We begin on a surface of an alpha/beta fold family hydrolase from Simiduia, where helices and loops present a mix of aromatic, aliphatic and charged side chains. A 66-residue minibinder covers it. Every structure and binding verdict here comes from prediction, not measurement.

The target: MTPVDCRFPLRDGRHLAARHWHKPGRPLVLALHGWLDNCASFDKLAPLLDVSLLALDLAGHGHSSHRSPQGPYHIWDDLLDLDQVIAQLPEAPVGLLGHSRGAIISTLYASARPEQVPLLWLIDGIFPEPVEADGTPAQLRKALDEFPRHANRRFAVYDSVAAAASVRQEGMFPVGPDAALALAERGTQQVEQGYSWRADPVLLAPSMLKLTRAQMLSFLQSVRSRGLLIVASEGLPRFFPTVVSSVCELNVIRVEQLDGSHHLHMEAPAAEVAALFNRELEHHLK

The starting binder: MITKFEDKYGDEWLEFYSPYDPSGKKHKIPVKFLKFIKALLGLDDDDEDLLRLLDTFSYYFYFFFF

Structure prediction before any mutation:
Amino acid sequence: MTPVDCRFPLRDGRHLAARHWHKPGRPLVLALHGWLDNCASFDKLAPLLDVSLLALDLAGHGHSSHRSPQGPYHIWDDLLDLDQVIAQLPEAPVGLLGHSRGAIISTLYASARPEQVPLLWLIDGIFPEPVEADGTPAQLRKALDEFPRHANRRFAVYDSVAAAASVRQEGMFPVGPDAALALAERGTQQVEQGYSWRADPVLLAPSMLKLTRAQMLSFLQSVRSRGLLIVASEGLPRFFPTVVSSVCELNVIRVEQLDGSHHLHMEAPAAEVAALFNRELEHHLK
Amino acid sequence: MITKFEDKYGDEWLEFYSPYDPSGKKHKIPVKFLKFIKALLGLDDDDEDLLRLLDTFSYYFYFFFF
């Protein structure tokens, strides 16, 4: 099954690029990838889902426009972009699918517009690790001090797309060679001396403001979606067990754990991930 | 001072006190994450102030991936 490339113009003259897996007669789901990835993150999963899937490249990623050179990449600006894309669709999507940072964006959107997100499908992410309120001025100071350093950064230049894929394969959350190549093929561009990542280096800048636990609870308790969070055994619970336990205590979303990496939807477990989401779709349609 | 330890999963971490954090709290960062950032930016061992990299990217690990 071959996706179709498409673009969504934004009010400020930017665009978001996307890949569309069309399945006639099936409802639409929008998919959001993780930090520094792109919509190729869903290449393995999309054919297995019983929905048409529209996978976006987030701002500064893949084939989407970079943001203004003056601004850092704040997650709330991704919500504004998403709102504009949804407004352009001929039919309302039945839900959102998010991985990692894309899962956080999906959760925030579903919290703010619950009537527009009947289904919420999350892979190894839901909400960022909250901060203490008295730590917020220090967070802002650090972001201000660091921003000029990231504004001038450049990504490395590689001899080939395959060399870039090898770097991605060996990342903090490793992926297999096929997944790494898919991400690198969409995520790199030819430059004068080789290939470099299309992503905006400003994505490396820390957020100026993070959310507190009280804000996290308010957002999560506002979700009205029929939701499923798939947790990877080697992912979220390994590095952020407090987020996982907090989500389970609130009982605001169904949680399933599968054996696998943070990117299990791109690996062998992709069929199990799809089966779980397809089962939630069947429930919703009944 | 920077020390190294291995967690129960076999992953290596660096522990350190940041001169830029007046709280005096200990910070930690996975060695794999630091190696990835170096490869992503084309940095080698001679191009870096290690304490500055650790301070810059220790918050990054905890705030960007989830």

Substitutions are always in the binder, while Trp35 and all residues numbered above 66 belong to the target. Each candidate is compared with the parent, the best design so far.

With R52H+Y62L+F66L, the predicted bond with the target is stronger than at the start. His52 hydrogen-bonds to Arg149, plausibly relieving repulsion between two arginines. Leu62 keeps Phe240 and adds Glu129, and the previously marginal terminal residue gains hydrogen bonds through its backbone to Ser100 and Arg101. This becomes the parent.

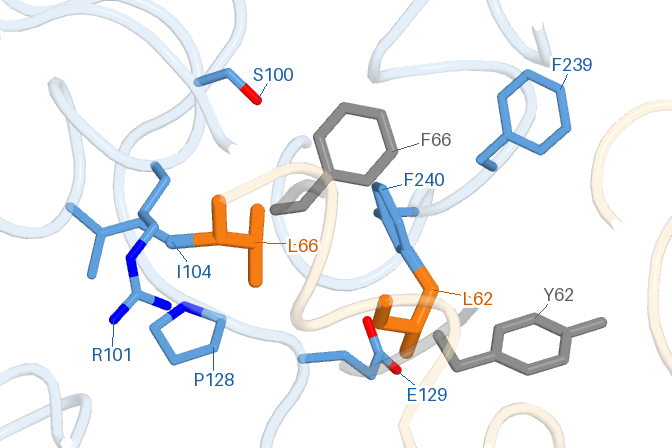
F66L and Y62L, old side chains gray and new ones orange, with target Ser100, Arg101, Glu129 and Phe240 in blue. Throughout, dashed lines are the polar contacts of just the one model drawn; the text follows the consensus of the predictions, so the two can differ.

If we engineer in F61D+F63L+F64W, the target is expected to find an essentially unchanged partner. The pose shifts: Asp61 trades hydrophobic packing for salt bridges to Lys142 and Lys210, Leu63 reaches Leu236 and Phe240, and Trp64 lies against Pro128 and Leu211. Gains and losses may cancel, and the parent stays.

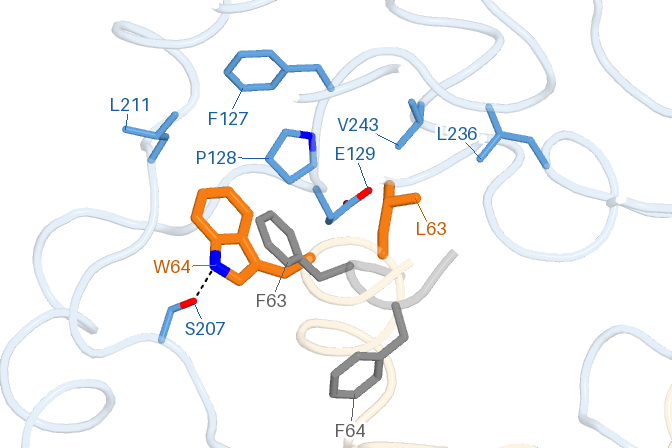
F64W and F63L with target Pro128, Leu211 and Leu236.

The F61D+F64W variant is predicted to bind about as strongly as the parent. The same salt bridges and similar tryptophan packing appear, perhaps only compensating for the phenylalanines' contacts with Met172, Phe239 and Trp35. We keep neither substitution.

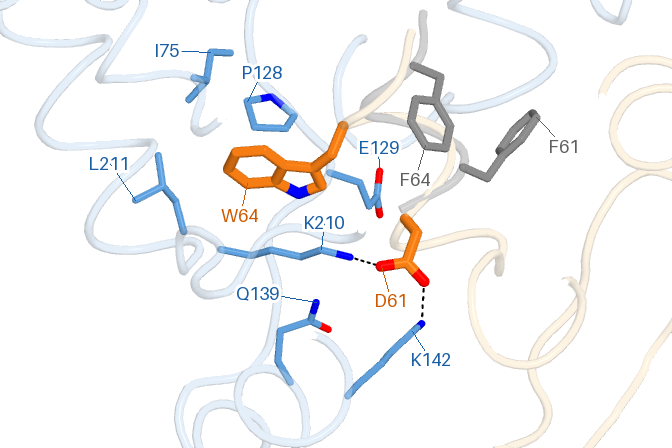
F64W and F61D with target Pro128, Lys142 and Lys210.

The prediction classes L40K+H52W as sharply affinity-reducing. No reliable pose emerges. In the parent, Leu40 nestles against Phe155 and Trp197, and His52 bonds to Arg149. Either a charge among those rings or extra bulk beside the arginine could be responsible.

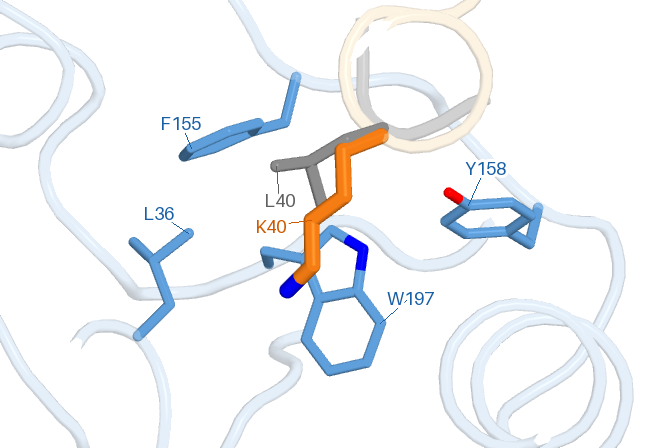
L40K with target Phe155, Tyr158 and Trp197.

Next, P30V+K32I binds less tightly than the parent in the model. Val30 meets Met172 as proline does, and Ile32 packs against Gly171 and Met172, where lysine makes little contact. These contacts don't explain the decline.

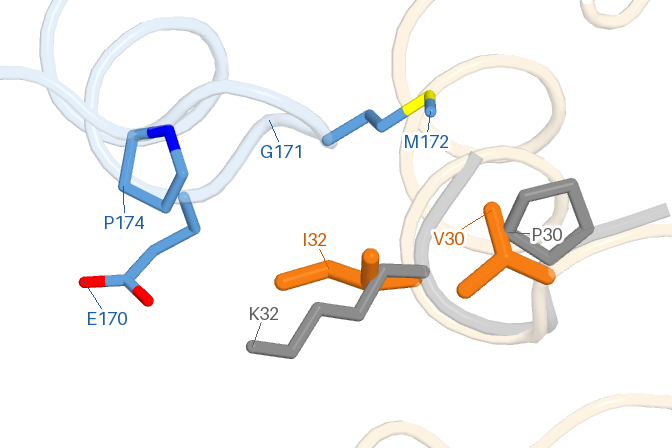
K32I and P30V with target Gly171 and Met172.

If Y9N+Y60K+F63L is introduced, the computed verdict is impairment. Asn9 keeps Arg238, while Leu63 keeps Lys210 but loses Ser207. Lys60, replacing a scarcely engaged tyrosine, bonds to the target's backbone beside Trp35 and Leu204, possibly a costly environment for a charge.

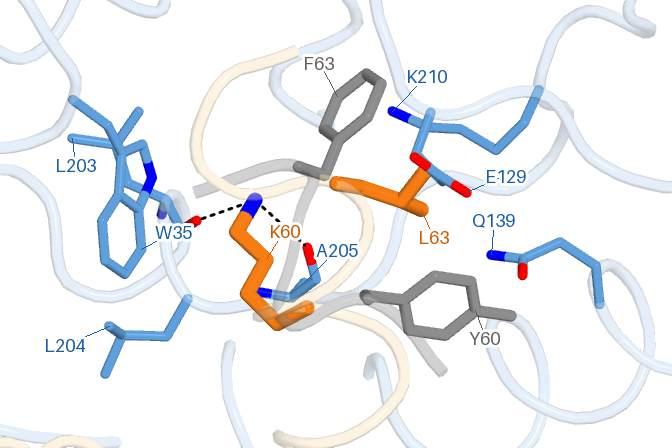
Y60K and F63L with target Trp35, Leu204 and Lys210.

In the G42F+H52D+L66I variant, the modelled bond is weaker than the parent's. Phe42 adds packing against Ala156, but Ile66 lacks the bond to Ser100. Asp52 pairs with Arg149 while approaching the like-charged Glu146, and the binder's Asp49 loses its bridges to Arg149 and Arg153. Acids may be crowding this patch.

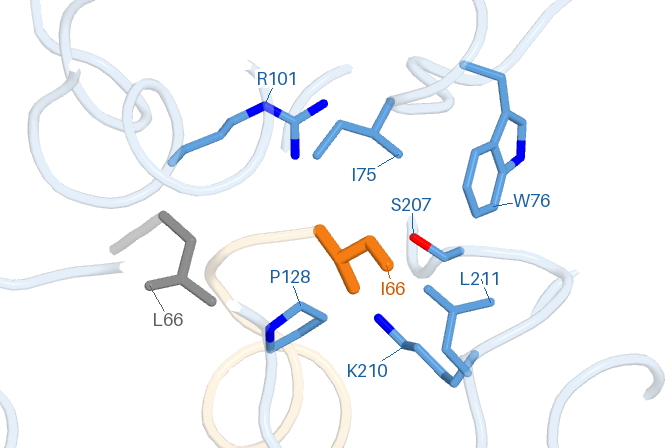
L66I with target Arg101, Pro128 and Lys210.

Engineer in H52R+L62Y, restoring two starting residues, and the target is predicted to find a looser partner. Arg52 bridges to Glu146 but again confronts Arg149, and Tyr62 loses Glu129. Since Leu66 remains, we can infer that His52, Leu62 or both contribute to our first gain.

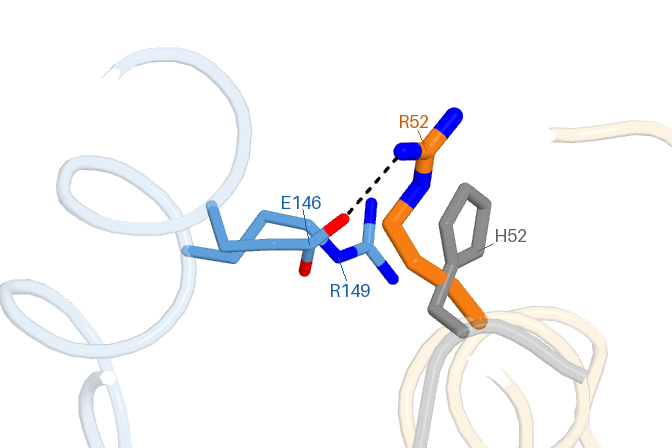
H52R with target Glu146 and Arg149.

The F36D+I37F+T56S candidate is expected to bind far less strongly. In the binder's first helix, Asp36 gives up the ring's packing against Val167 and Arg168, although Phe37 gains Trp35 and Leu204. In the second, Ser56 loses threonine's bond to Glu146. Exchanging a packed ring for a charge is a plausible cause, but isn't isolated.

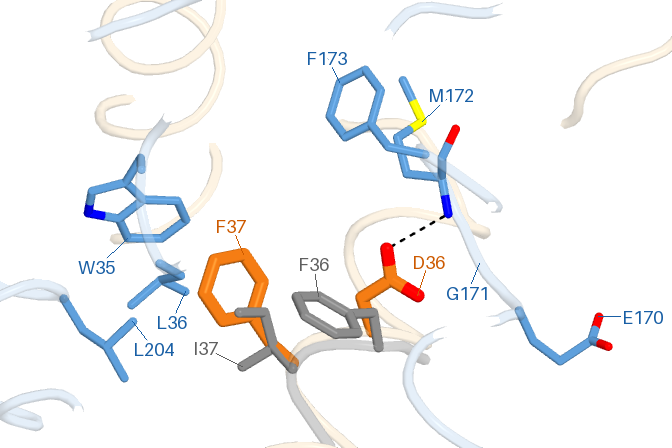
F36D and I37F with target Trp35, Gly171, Met172 and Leu204.

For F36V+F65G, the computed classification is strongly affinity-reducing. The binder cannot be placed with confidence. The parent's Phe36 covers Val167, Arg168 and Gly171, and its Phe65 meets Phe240. Smaller residues presumably surrender packing, and glycine may also loosen the third helix.

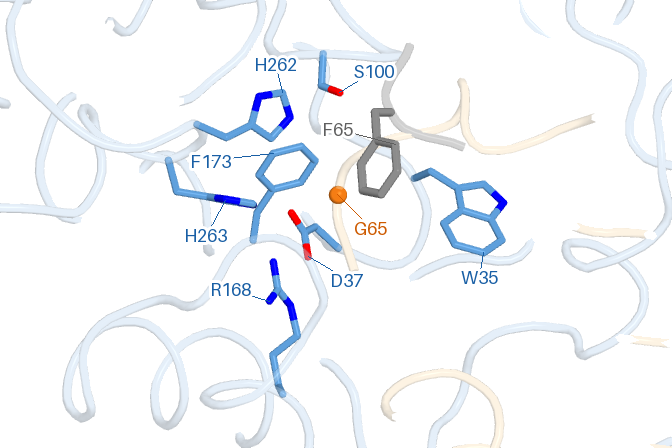
F65G with target Trp35, Ser100 and Phe173.

We note that Y9M+F63S is predicted to bind less tightly than the parent. Met9 still rests against Arg238, and Ser63 hydrogen-bonds to Lys210 but leaves Ser207. That polar bond may not repay the loss of two aromatic side chains.

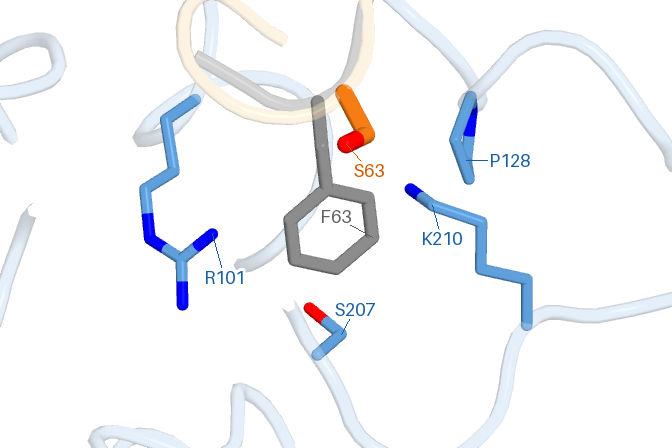
F63S with target Pro128, Ser207 and Lys210.

Introduce D55W+F61D, and the predicted verdict is improvement. Asp61 leaves Met172 and Phe239 to bridge Lys142 and Lys210 and hydrogen-bond to Gln139. Trp55 simply retains a backbone bond to Lys142. Earlier candidates with Asp61 only match their parent, so the bridges alone seem insufficient. Both substitutions go into the new parent.

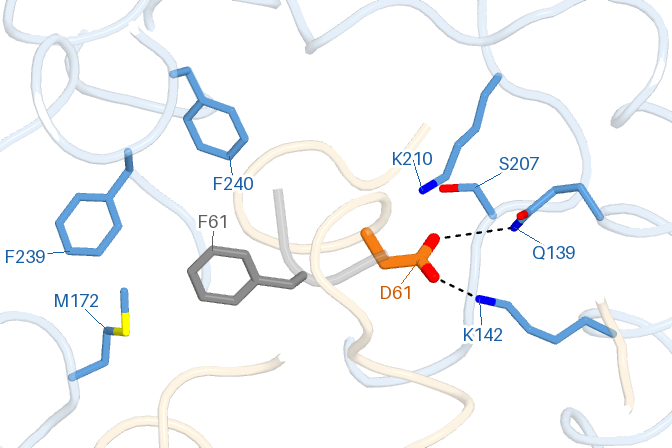
F61D with target Gln139, Lys142 and Lys210.

With T56W+S58N, the computed bond is weaker than in this parent. Thr56 fits against His150 and Pro206, whereas tryptophan turns to Glu146 and Arg149, and its binder neighbours lose contacts with Lys142 and Trp35. Position 58 hardly engages the target either way, so excess bulk at 56 seems the likelier problem.

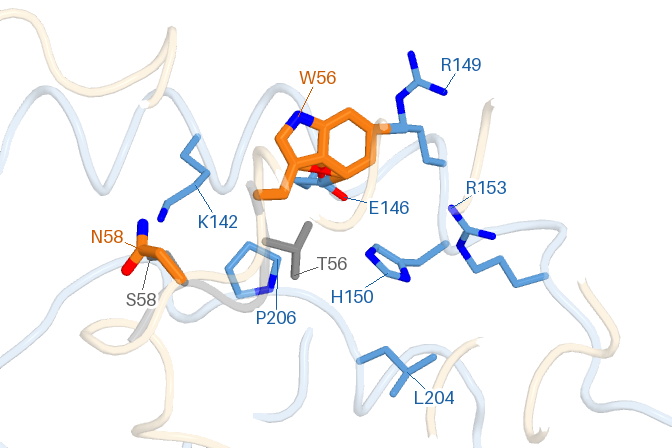
T56W and S58N with target Glu146, Arg149, His150 and Pro206.

If Y9N+F63P is built in, the modelled target finds a partner of about the same strength. Asn9 retains Arg238, and Pro63 exchanges Phe173 and Phe240 for Trp35 and a backbone bond to Arg101. Neighbouring binder phenylalanines pick up contacts, perhaps compensating. The parent stands.

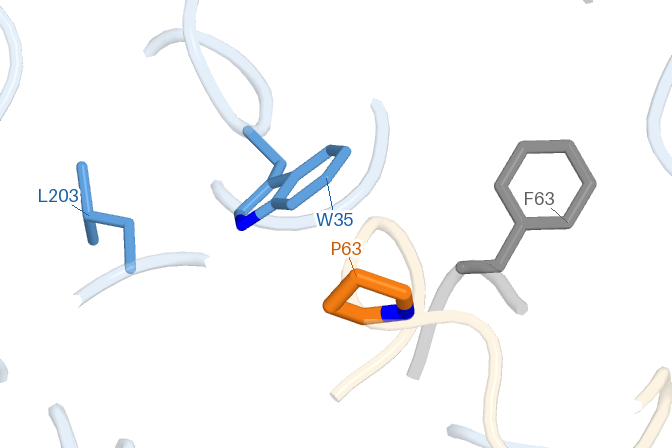
F63P with target Trp35 and Leu203.

The Y60Q+F64W variant is predicted to bind roughly as strongly as the parent. Gln60 loses a backbone bond to Lys210, and Trp64 only grazes Arg101 instead of lying against Pro128. Those losses apparently cost little, but neither substitution is carried forward.

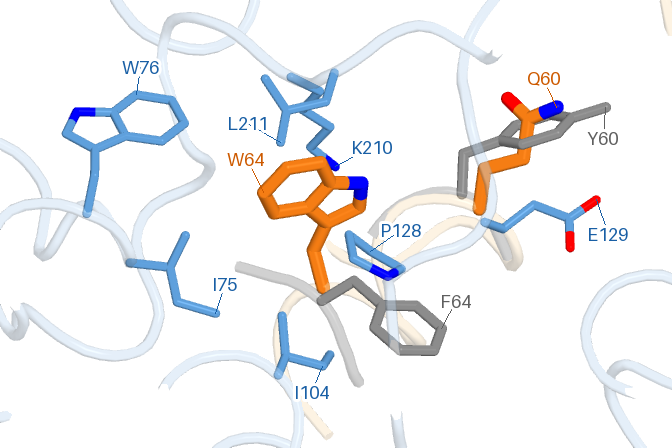
F64W and Y60Q with target Pro128, Glu129 and Lys210.

The prediction classes F63L+F64W as affinity-enhancing. Leu63 keeps Phe240 and exchanges Phe173 for Pro128 and Leu236. Trp64 extends from Pro128 to Lys210 and Leu211, with hydrogen bonds to Arg101 and the backbone of Glu129. In this background, the smaller leucine may help the tryptophan settle. We keep both.

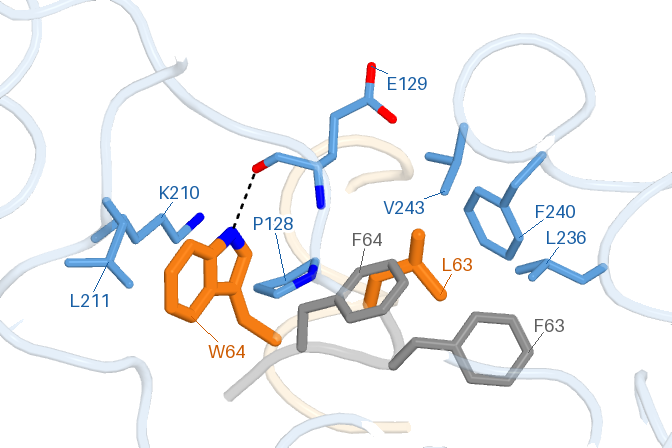
F64W and F63L with target Pro128, Glu129, Leu211 and Leu236.

The S58A+Y59F candidate binds less tightly than its parent in the model. Position 58 stays peripheral. Phe59 still touches Phe240 but loses tyrosine's hydrogen bond to the backbone of Phe239, suggesting that the hydroxyl matters. The binder's Leu63 and Trp64 also lose contacts.

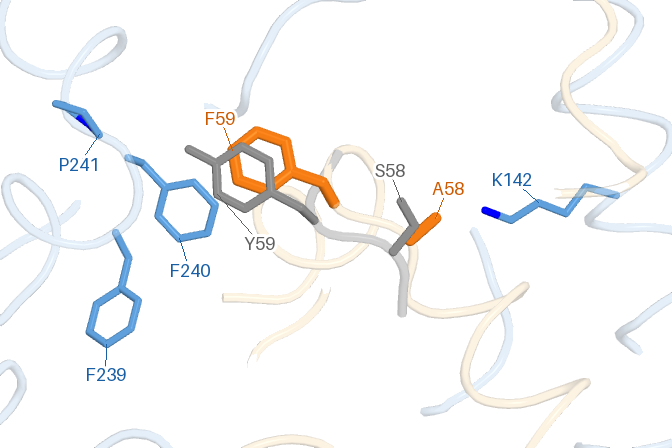
Y59F and S58A with target Lys142, Phe239 and Phe240.

Our best design therefore carries R52H+D55W+F61D+Y62L+F63L+F64W+F66L and is predicted to bind far better than the start, with a confidently modelled interface. Only D55W separates it from our second candidate, so Trp55 appears to help in this combination, though its own contacts don't say why.

Its sequence: MITKFEDKYGDEWLEFYSPYDPSGKKHKIPVKFLKFIKALLGLDDDDEDLLHLLWTFSYYDLLWFL

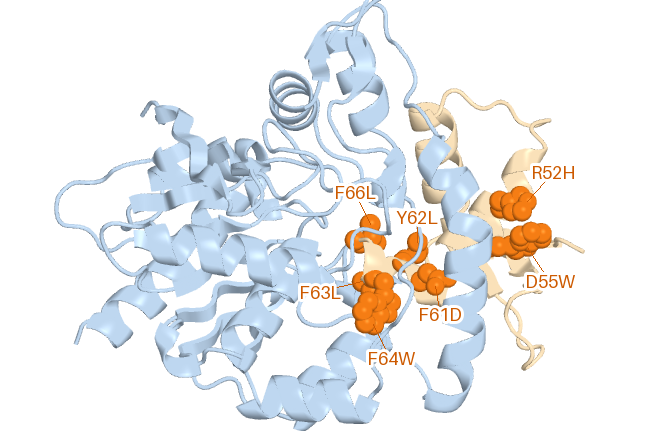
The final complex, target pale blue and binder pale orange, with side chains that differ from the start as orange spheres.

So what does this target want? In the binder's first helix, the predictions favor hydrophobic anchors: Phe36 against Val167 and Arg168, and Leu40 against Phe155 and Trp197. In the second, they favor Asp49 paired with Arg149 and Arg153, a hydrogen-bonding histidine at 52 between Glu146 and Arg149, tryptophan at 55 and a compact threonine at 56.

Toward the binder's end, they favor tyrosine at 59, an acid at 61 between Lys142 and Lys210, and leucines at 62, 63 and 66 around Phe240. Trp64 lies against Pro128 and Leu211, and Phe65 against Trp35 and Leu204.

Because the substitutions come in groups, the cautions are inferences: avoid charges at 36, 40 and 52, shrinking the rings at 36 and 65, adding bulk at 56, and removing the hydroxyl at 59.